Changing a minibinder against a bacterial SET protein

The target is nuclear protein SET from the Parcubacteria group: MAYTCPKIEVRKSSIEGTGVFTKEAIEKEEIVCDFSGSKGYFFSLKERAEDLHEWNDYDIQVSDDLFFGATKDSELEICDYINHSCDPNCGINGSLKIVAMRTIAADEEITFDYAMSESHKFRLACGCKRTNCREVLTGDDWQIPELQRRYKGYFSQYLQDKIAVNHKK

The binder starts as this sequence: SREELKREVRRLASKYEFSARFPGEIPIEAVGSIISQMYAIVRANPELFSEELREKVERLYEKFRGAVARGGSVAEAAAQ

Backbone model:
């Protein structure tokens, strides 16, 4: 099973469908989720593109060519319901941990920015409604300099490595 | 069930392959557990898995046991 902080729970979200909320304050750098013990699979970009009707949209990119996620709805855990926000309160540590980037108050929705992990080709309309909302999310968002500065240290490791190489130019 | 056992070995193999490519992401003790679980399932159900897979899992298990006996790291890249 994935590690799930005991303070969090699912609720109806104003961003998208079901979301994750905290019942109590969460401190900066506290681990909210750790997928290393999850029942999910690591699968390739090719496998992800296959039409597997039992697969769902609850996966996360962990390298240029790999994703991690549940293969059935019955394998979904609380942390799989964490939504995107363009003004997130969580970031990524390593490839498989979601951590608080700041103190998070009780009853806040737990969110991260898909730019922190996703680099594959996609387009998704964003419903987060934050003042800095990008409106459309894509696999190029990790390259945006403002986001690289805002999320320094909170990108998935494979993206942090790519950003570090680019900064040596 | 037979399909569930095949699925579990596939899941475990995917986690092992990730851990070999990205050291430190999955704890060393968990990697050892992954290898041991694959070995136990494959050994108990040889008819469900190809000879190639059975041989690969056996080699991984023996490497894991050898590394533990010498105090080495199980998360070492798939080299040797």
């Amino acid at each position: 099973m994935a590690y799930t902080c005991p303070k969090i729970e699912v609720r109806k979200s104003s961003i998208e469908g079901t979301g994750v909320f905290t019942k109590e304050a969460i401190e900066k750098e506290e681990i909210v989720c750790d997928f290393s013990g999850s029942k999910g699979y690591f699968f390739s970009l090719k496998e992800r593109a296959e039409d597997l009707h039992e697969w769902n949209d609850y996966d996360i990119q962990v390298s240029d060519d790999l994703f991690f996620g549940a293969t059935k709805d019955s394998e979904l855990e609380i942390c799989d319901y964490i939504n995107h926000s363009c003004d997130p309160n969580c970031g990524i540590n390593g490839s498989l941990k979601i951590v608080a980037m700041r103190t998070i108050a009780a009853d806040e929705e737990i969110t991260f920015d898909y730019a922190m992990s996703e680099s594959h080709k996609f387009r998704l309309a964003c419903g987060c409604k934050r003042t800095n909302c990008r409106e459309v999310l894509t696999g190029d968002d990790w390259q945006i300099p403002e986001l690289q500065r805002r999320y320094k240290g909170y990108f998935s490791q494979y993206l942090q490595d790519k950003i570090a190489v680019n900064h040596k130019k | 069930s037979r399909e569930e056992l095949k699925r579990e070995v596939r899941r475990l193999a995917s986690k092992y392959e990730f851990s070999a490519r990205f050291p430190g992401e999955i704890p060393i003790e968990a990697v050892g557990s992954i290898i041991s679980q694959m070995y136990a399932i494959v050994r108990a159900n040889p008819e469900l898995f190809s000879e190639e897979l059975r041989e690969k899992v056996e080699r991984l298990y023996e490497k894991f046991r050898g590394a533990v006996a010498r105090g080495g790291s199980v998360a070492e890249a798939a080299a040797q």

All structures and outcomes described here are predictions from a structural model, unverified by experiment.

Do the binder changes S14F and E25Y compromise binding? Yes, predicted binding is badly compromised. In the parent sequence, Ser14 hydrogen bonds to the backbone of target Phe42, while Glu25, in a loop, lies against target Gly94 and hydrogen bonds to Ser95. The variant has no reliable placement on the target. Bulky rings may crowd these polar sites, though either change could be responsible.

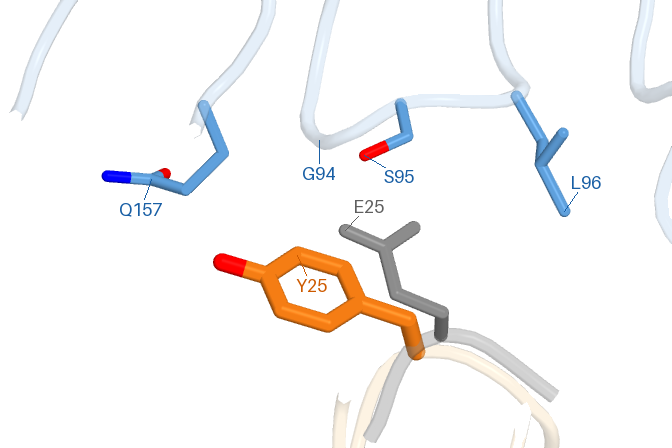
E25Y, laid onto the parent's pose near target Gly94 and Ser95, with the old side chain gray, the new one orange and target residues blue. Throughout, dashed lines are the polar contacts of just the one model drawn; the text goes by what most predictions agree on, which may be fewer bonds.

Should we worry that R10I and F22M might wreck binding? Yes, binding is predicted to worsen sharply. Binder Arg10, on the first helix, rests against target Tyr41 and forms a salt bridge with Glu47, which isoleucine cannot do. Binder Phe22, in the loop, only grazes target Ser63 and Leu66. No convincing complex emerges, and the effects of the two changes cannot be separated.

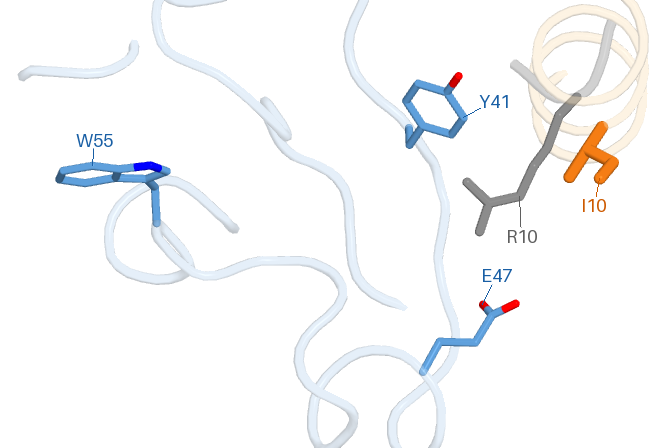
R10I near target Tyr41, Glu47 and Trp55.

Does binding survive R21K and E25I intact? No, it is expected to weaken greatly, and the binder's position becomes uncertain. Binder Arg21 forms a salt bridge with target Asp65. Lysine keeps the charge but has less reach and fewer hydrogen bond donors. Isoleucine at binder position 25 has no polar group to offer target Ser95, so both changes are suspects.

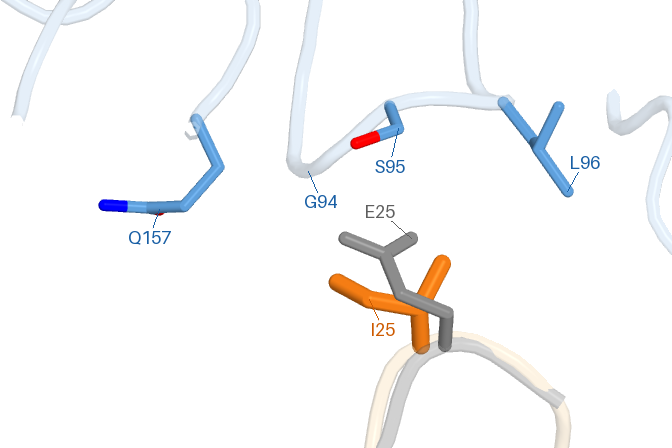
E25I near target Gly94, Ser95 and Leu96.

Does A30V undermine what the parent sequence already does well? No, the prediction is that it builds on it. Ala30, on the binder's second helix, has no lasting contact with the target, whereas the larger valine brushes target Ser36 and Gly37. A little extra nonpolar surface may suit this edge of the interface. The gain comes even though binder Arg10 loses its close contact with target Tyr41 and its salt bridge with Glu47. A30V joins the parent sequence.

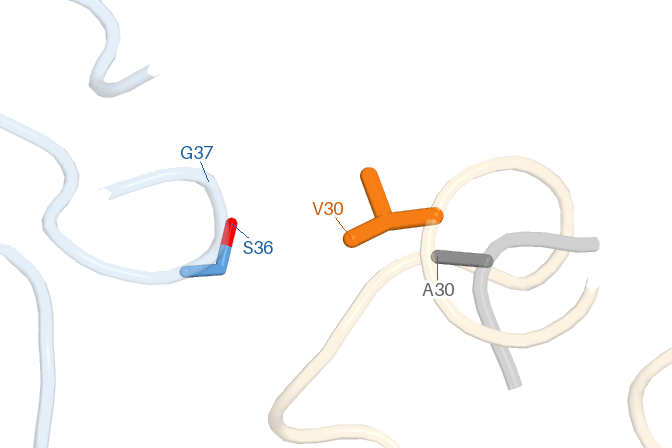
A30V beside target Ser36 and Gly37.

Is binding compromised by R11P, R21K and E25Y? Yes, severely, according to the model, which cannot settle on a bound arrangement. Binder Arg11 lies along target Lys39, Gly40 and Tyr41 and hydrogen bonds to the backbone of Ser38 and Lys39. Proline cannot donate such bonds and tends to disrupt helices. The other changes again alter the binder's links to target Asp65 and Ser95, so proline need not be the whole cause.

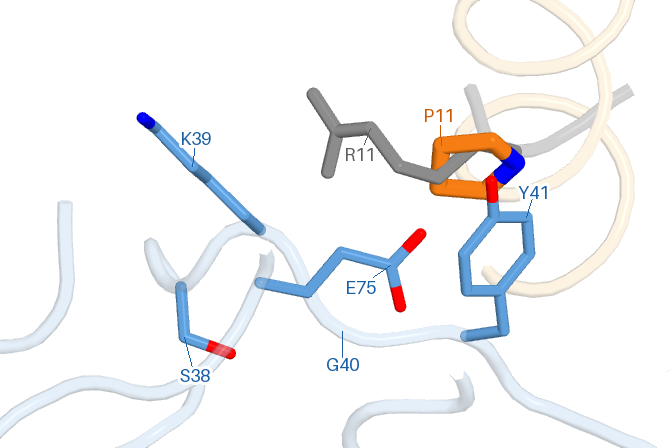
R11P near the target stretch from Ser38 to Tyr41.

Is there reason to fear for binding with R10V, F18M and F22L? Yes, the model predicts a steep decline. Binder Phe18 nestles among target Phe42, Val62, Leu66 and Leu96, and Phe22 now leans on target Ser63. Methionine and leucine are hydrophobic too, but may fit less well than flat rings. Binder Arg10 only skims target Tyr41 in the parent sequence. With no dependable structure for the variant, the cause stays open.

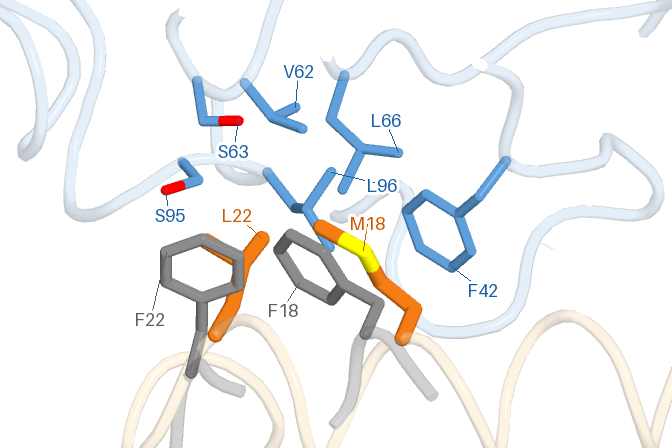
F18M and F22L near target Phe42, Val62, Ser63 and Leu96.

Does binding come through F18Y intact? No, predicted binding falls steeply, and no trustworthy complex remains. This change comes alone and adds just a hydroxyl to the binder ring that sits among target Phe42, Val62, Leu66 and Leu96. That hydrophobic patch probably lacks either room for the hydroxyl or a hydrogen bonding partner to replace the water it would give up.

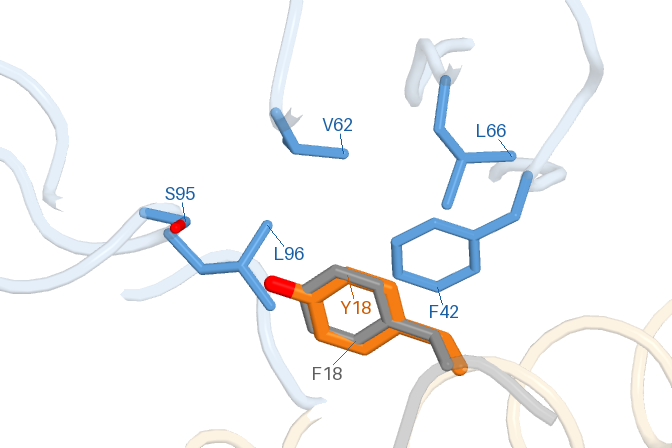
F18Y near target Phe42, Val62, Leu66 and Leu96.

Does E25T undercut the parent sequence's hold on the target? Yes, the modelled hold is far poorer, with no clear binding position. Binder Glu25 hydrogen bonds to both the backbone and the side chain of target Ser95. Threonine is polar, but short and uncharged. Since this change stands alone, it suggests that the site needs glutamate's reach or its carboxylate, which the tyrosine and isoleucine tried earlier also lack.

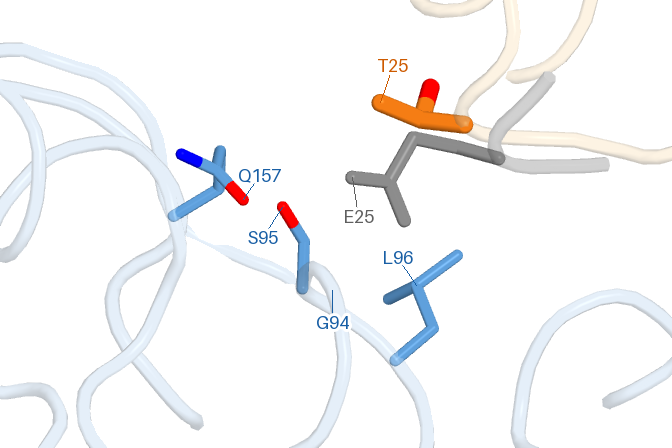
E25T near target Gly94 and Ser95.

Do R11Q, K15H and F18Q compromise binding? Yes, heavily in the prediction, and the binder sits differently. Binder Gln11 touches only target Ser38, without arginine's backbone hydrogen bonds. His15 keeps lysine's bonds to the target backbone at Ser36 and Ser38, but trades contact with Phe42 for Gly37, Ser38 and Phe68. Binder Gln18 lies by target Tyr41 and bonds to the Phe42 backbone, away from Val62, Leu66 and Leu96. Losing that hydrophobic anchor may help explain the shift.

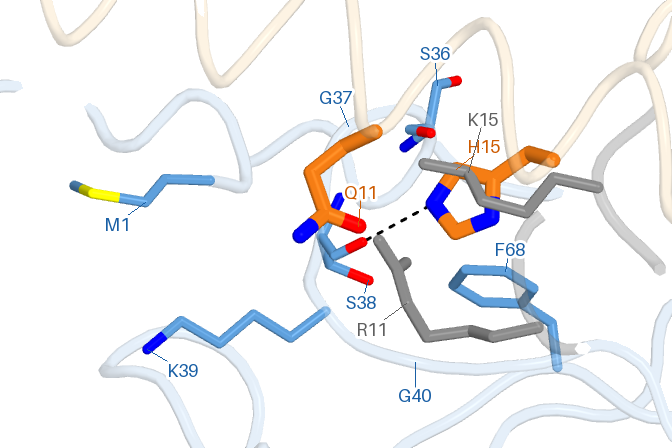
K15H and R11Q near target Ser36 to Gly40 and Phe68.

Should we be concerned that K15H, S33E and K56E might ruin binding? No, together they are predicted to enhance it. Binder Lys15 touches target Phe42 and bonds to the backbone of Ser36 and Ser38. Histidine fits against target Gly37, Phe42 and Phe68 and bonds to the backbone of Ser38 and Gly40. A polar ring plausibly suits this mix of aromatic side chains and exposed backbone. Elsewhere, binder Arg7 gains a hydrogen bond to target Tyr41 and binder Ile26 meets target Leu96, while binder Arg11 loses its bond to target Lys39. Neither new glutamate keeps steady contact with the target, but histidine is not tested alone, so the credit is shared. All three changes are carried forward.

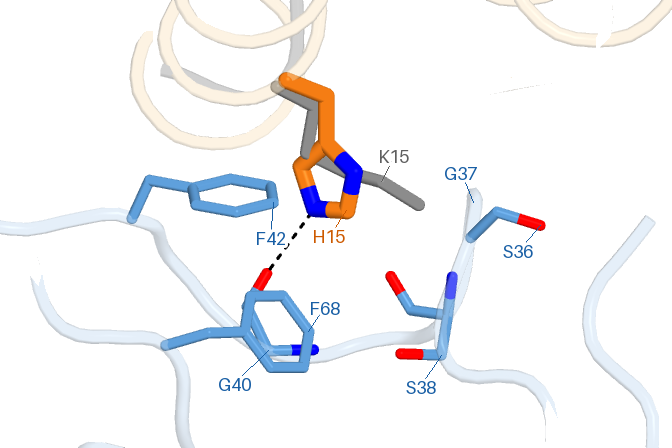
K15H among target Gly37, Ser38, Gly40, Phe42 and Phe68.

Does binding survive H15R, V30S and G66A unharmed? No, it is computed to be much weaker. Binder Arg15 reverts to lysine's pattern, touching target Phe42 and bonding to Ser36 and Ser38, but missing Gly37 and Phe68. Binder Ser30 gives up the contact that valine now makes with target Met1, and position 66, on the third helix, stays off the interface. Binder Ile26 also parts from target Ser36 and Leu96, and binder Arg11 from target Gly40. The combined loss of packing may explain the drop.

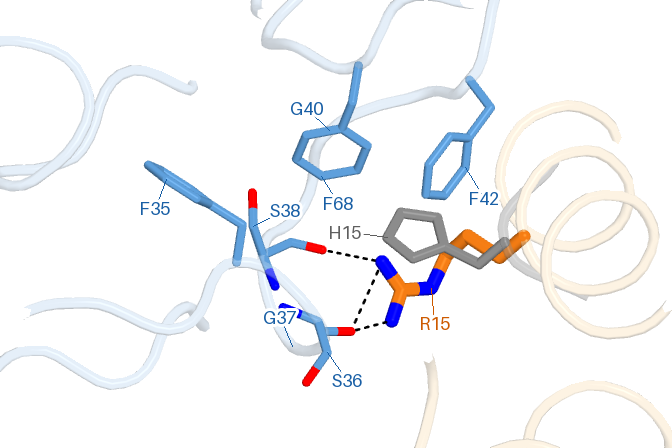
H15R near target Ser36, Ser38, Phe42 and Phe68.

Do H15R, F18Y and R21Y undermine the parent sequence's strengths? Yes, predicted binding suffers greatly, and the model cannot place the binder with any certainty. The variant removes the histidine beside target Phe68 and the charge that pairs with target Asp65. It also repeats F18Y, which is very damaging alone in an earlier parent, so the result says little about the other changes.

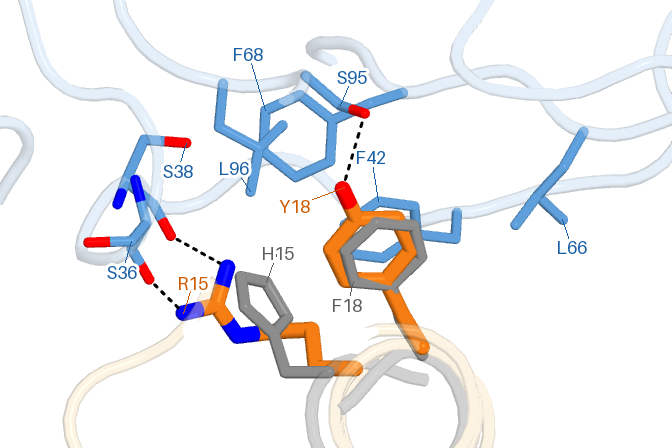
H15R and F18Y near target Ser38, Phe42, Phe68 and Leu96.

Do A40S and G72L compromise binding? No, they are expected to strengthen it. Neither binder position, 40 in the second helix or 72 in a loop, has steady contact with the target before or after. Binder Arg11 gains hydrogen bonds to the backbone of target Lys39 and Gly40, while binder Arg7 loses its bond to target Tyr41. An indirect effect on the binder's shape is possible, but the contacts do not reveal how it would arise. Both changes enter the parent sequence.

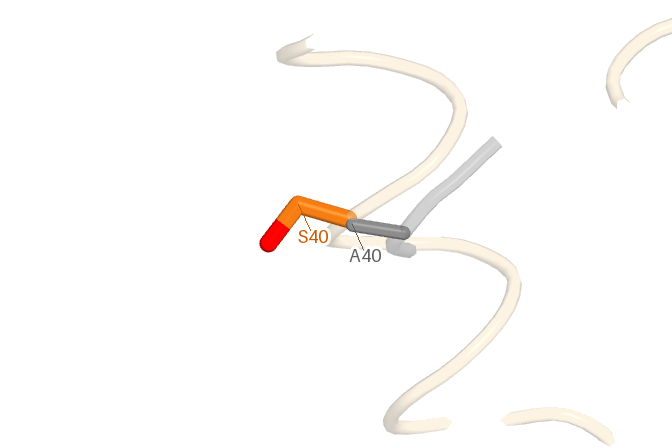
A40S, with no target residue close enough to be drawn.

Should we worry about binding with F22L and E33K? Yes, it is predicted to worsen greatly. Binder Phe22 rests against target Ser63, whereas leucine leaves that residue and makes only glancing contact with Val62 and Ser95. Binder position 33 skims target Met1 as either glutamate or lysine. The lost ring contact is the visible difference, but the charge reversal may matter too.

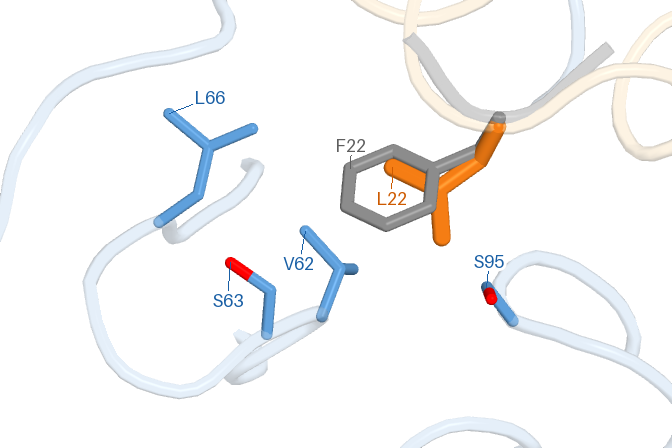
F22L near target Val62, Ser63, Leu66 and Ser95.

Does binding stay intact through R10I, F18L and R21E? No, it weakens drastically in the model, leaving no credible complex. Leucine at binder position 18 offers target Phe42, Val62 and Leu96 less surface than phenylalanine does. Binder Glu21 puts a negative charge where arginine pairs with target Asp65, which probably turns attraction into repulsion. Binder Arg10 has only a faint contact with target Tyr41 to lose.

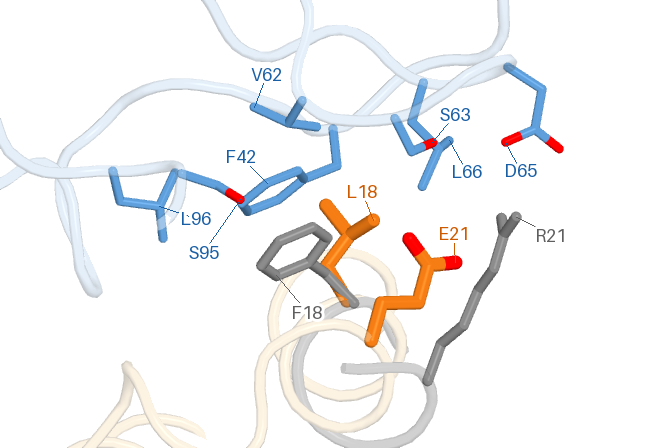
F18L and R21E, laid onto the parent's pose near target Phe42, Val62, Asp65 and Leu96.

Do R10S, R11K and F22H erode what the parent sequence does well? Yes, the predicted loss is large, and the binding position is unresolved. Binder Arg11 bonds to the backbone of target Ser38, Lys39 and Gly40, a span that lysine's single amino group may struggle to cover. Binder His22 brings a smaller, more polar ring to the position beside target Ser63, and Ser10 shortens a side chain that only grazes target Tyr41. No one change can be singled out.

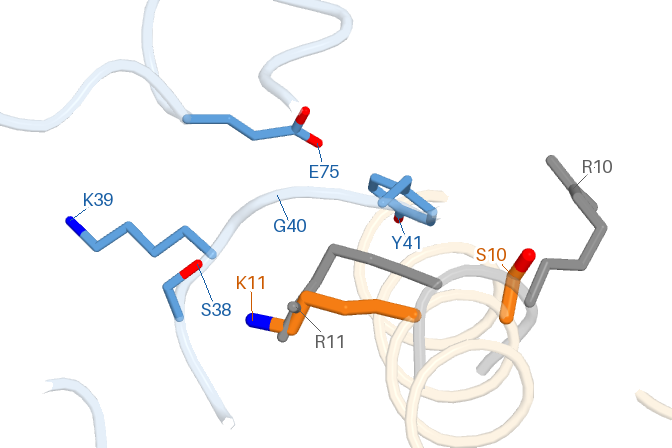
R11K and R10S near target Ser38 to Tyr41 and Glu75.

The best design carries K15H, A30V, S33E, A40S, K56E and G72L, and is predicted to bind far better than the starting one: SREELKREVRRLASHYEFSARFPGEIPIEVVGEIISQMYSIVRANPELFSEELREEVERLYEKFRGAVARGLSVAEAAAQ

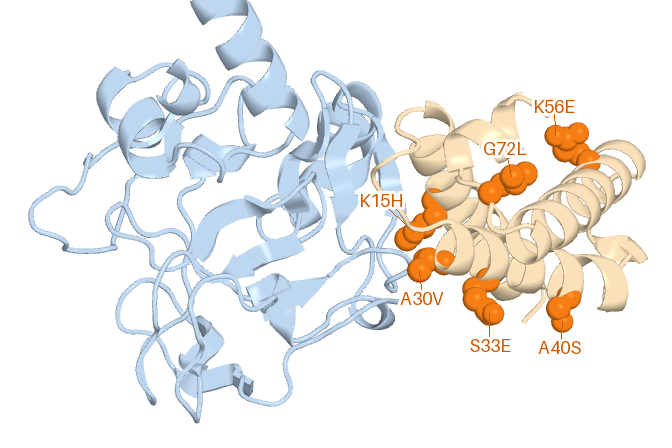
The final complex, with the target pale blue, the binder pale orange and side chains that differ from the start as orange spheres.

The predictions favor a binder that holds the target with its first helix and the following loop. The clearest needs are phenylalanine at position 18, against target Phe42, Val62 and Leu96, and glutamate at 25, bonded to target Ser95. Valine at 30, beside target Met1 and Ser36, is favored over alanine.

With less certainty, since their changes come in groups, the predictions favor Arg11 along the target backbone from Ser38 to Gly40, a small polar Ser14 by target Phe42, His15 against target Phe42 and Phe68, Arg21 opposite target Asp65, and Phe22 by target Ser63. Binder Arg7, paired with target Glu75, and Ile26, against target Ser36 and Leu96, also carry the interface but are never varied.

Above all, the predictions argue against adding a hydroxyl at position 18 or shortening Glu25 to threonine. They also caution against proline in the first helix, a negative charge facing target Asp65, and assuming that lysine can stand in for arginine or leucine for phenylalanine.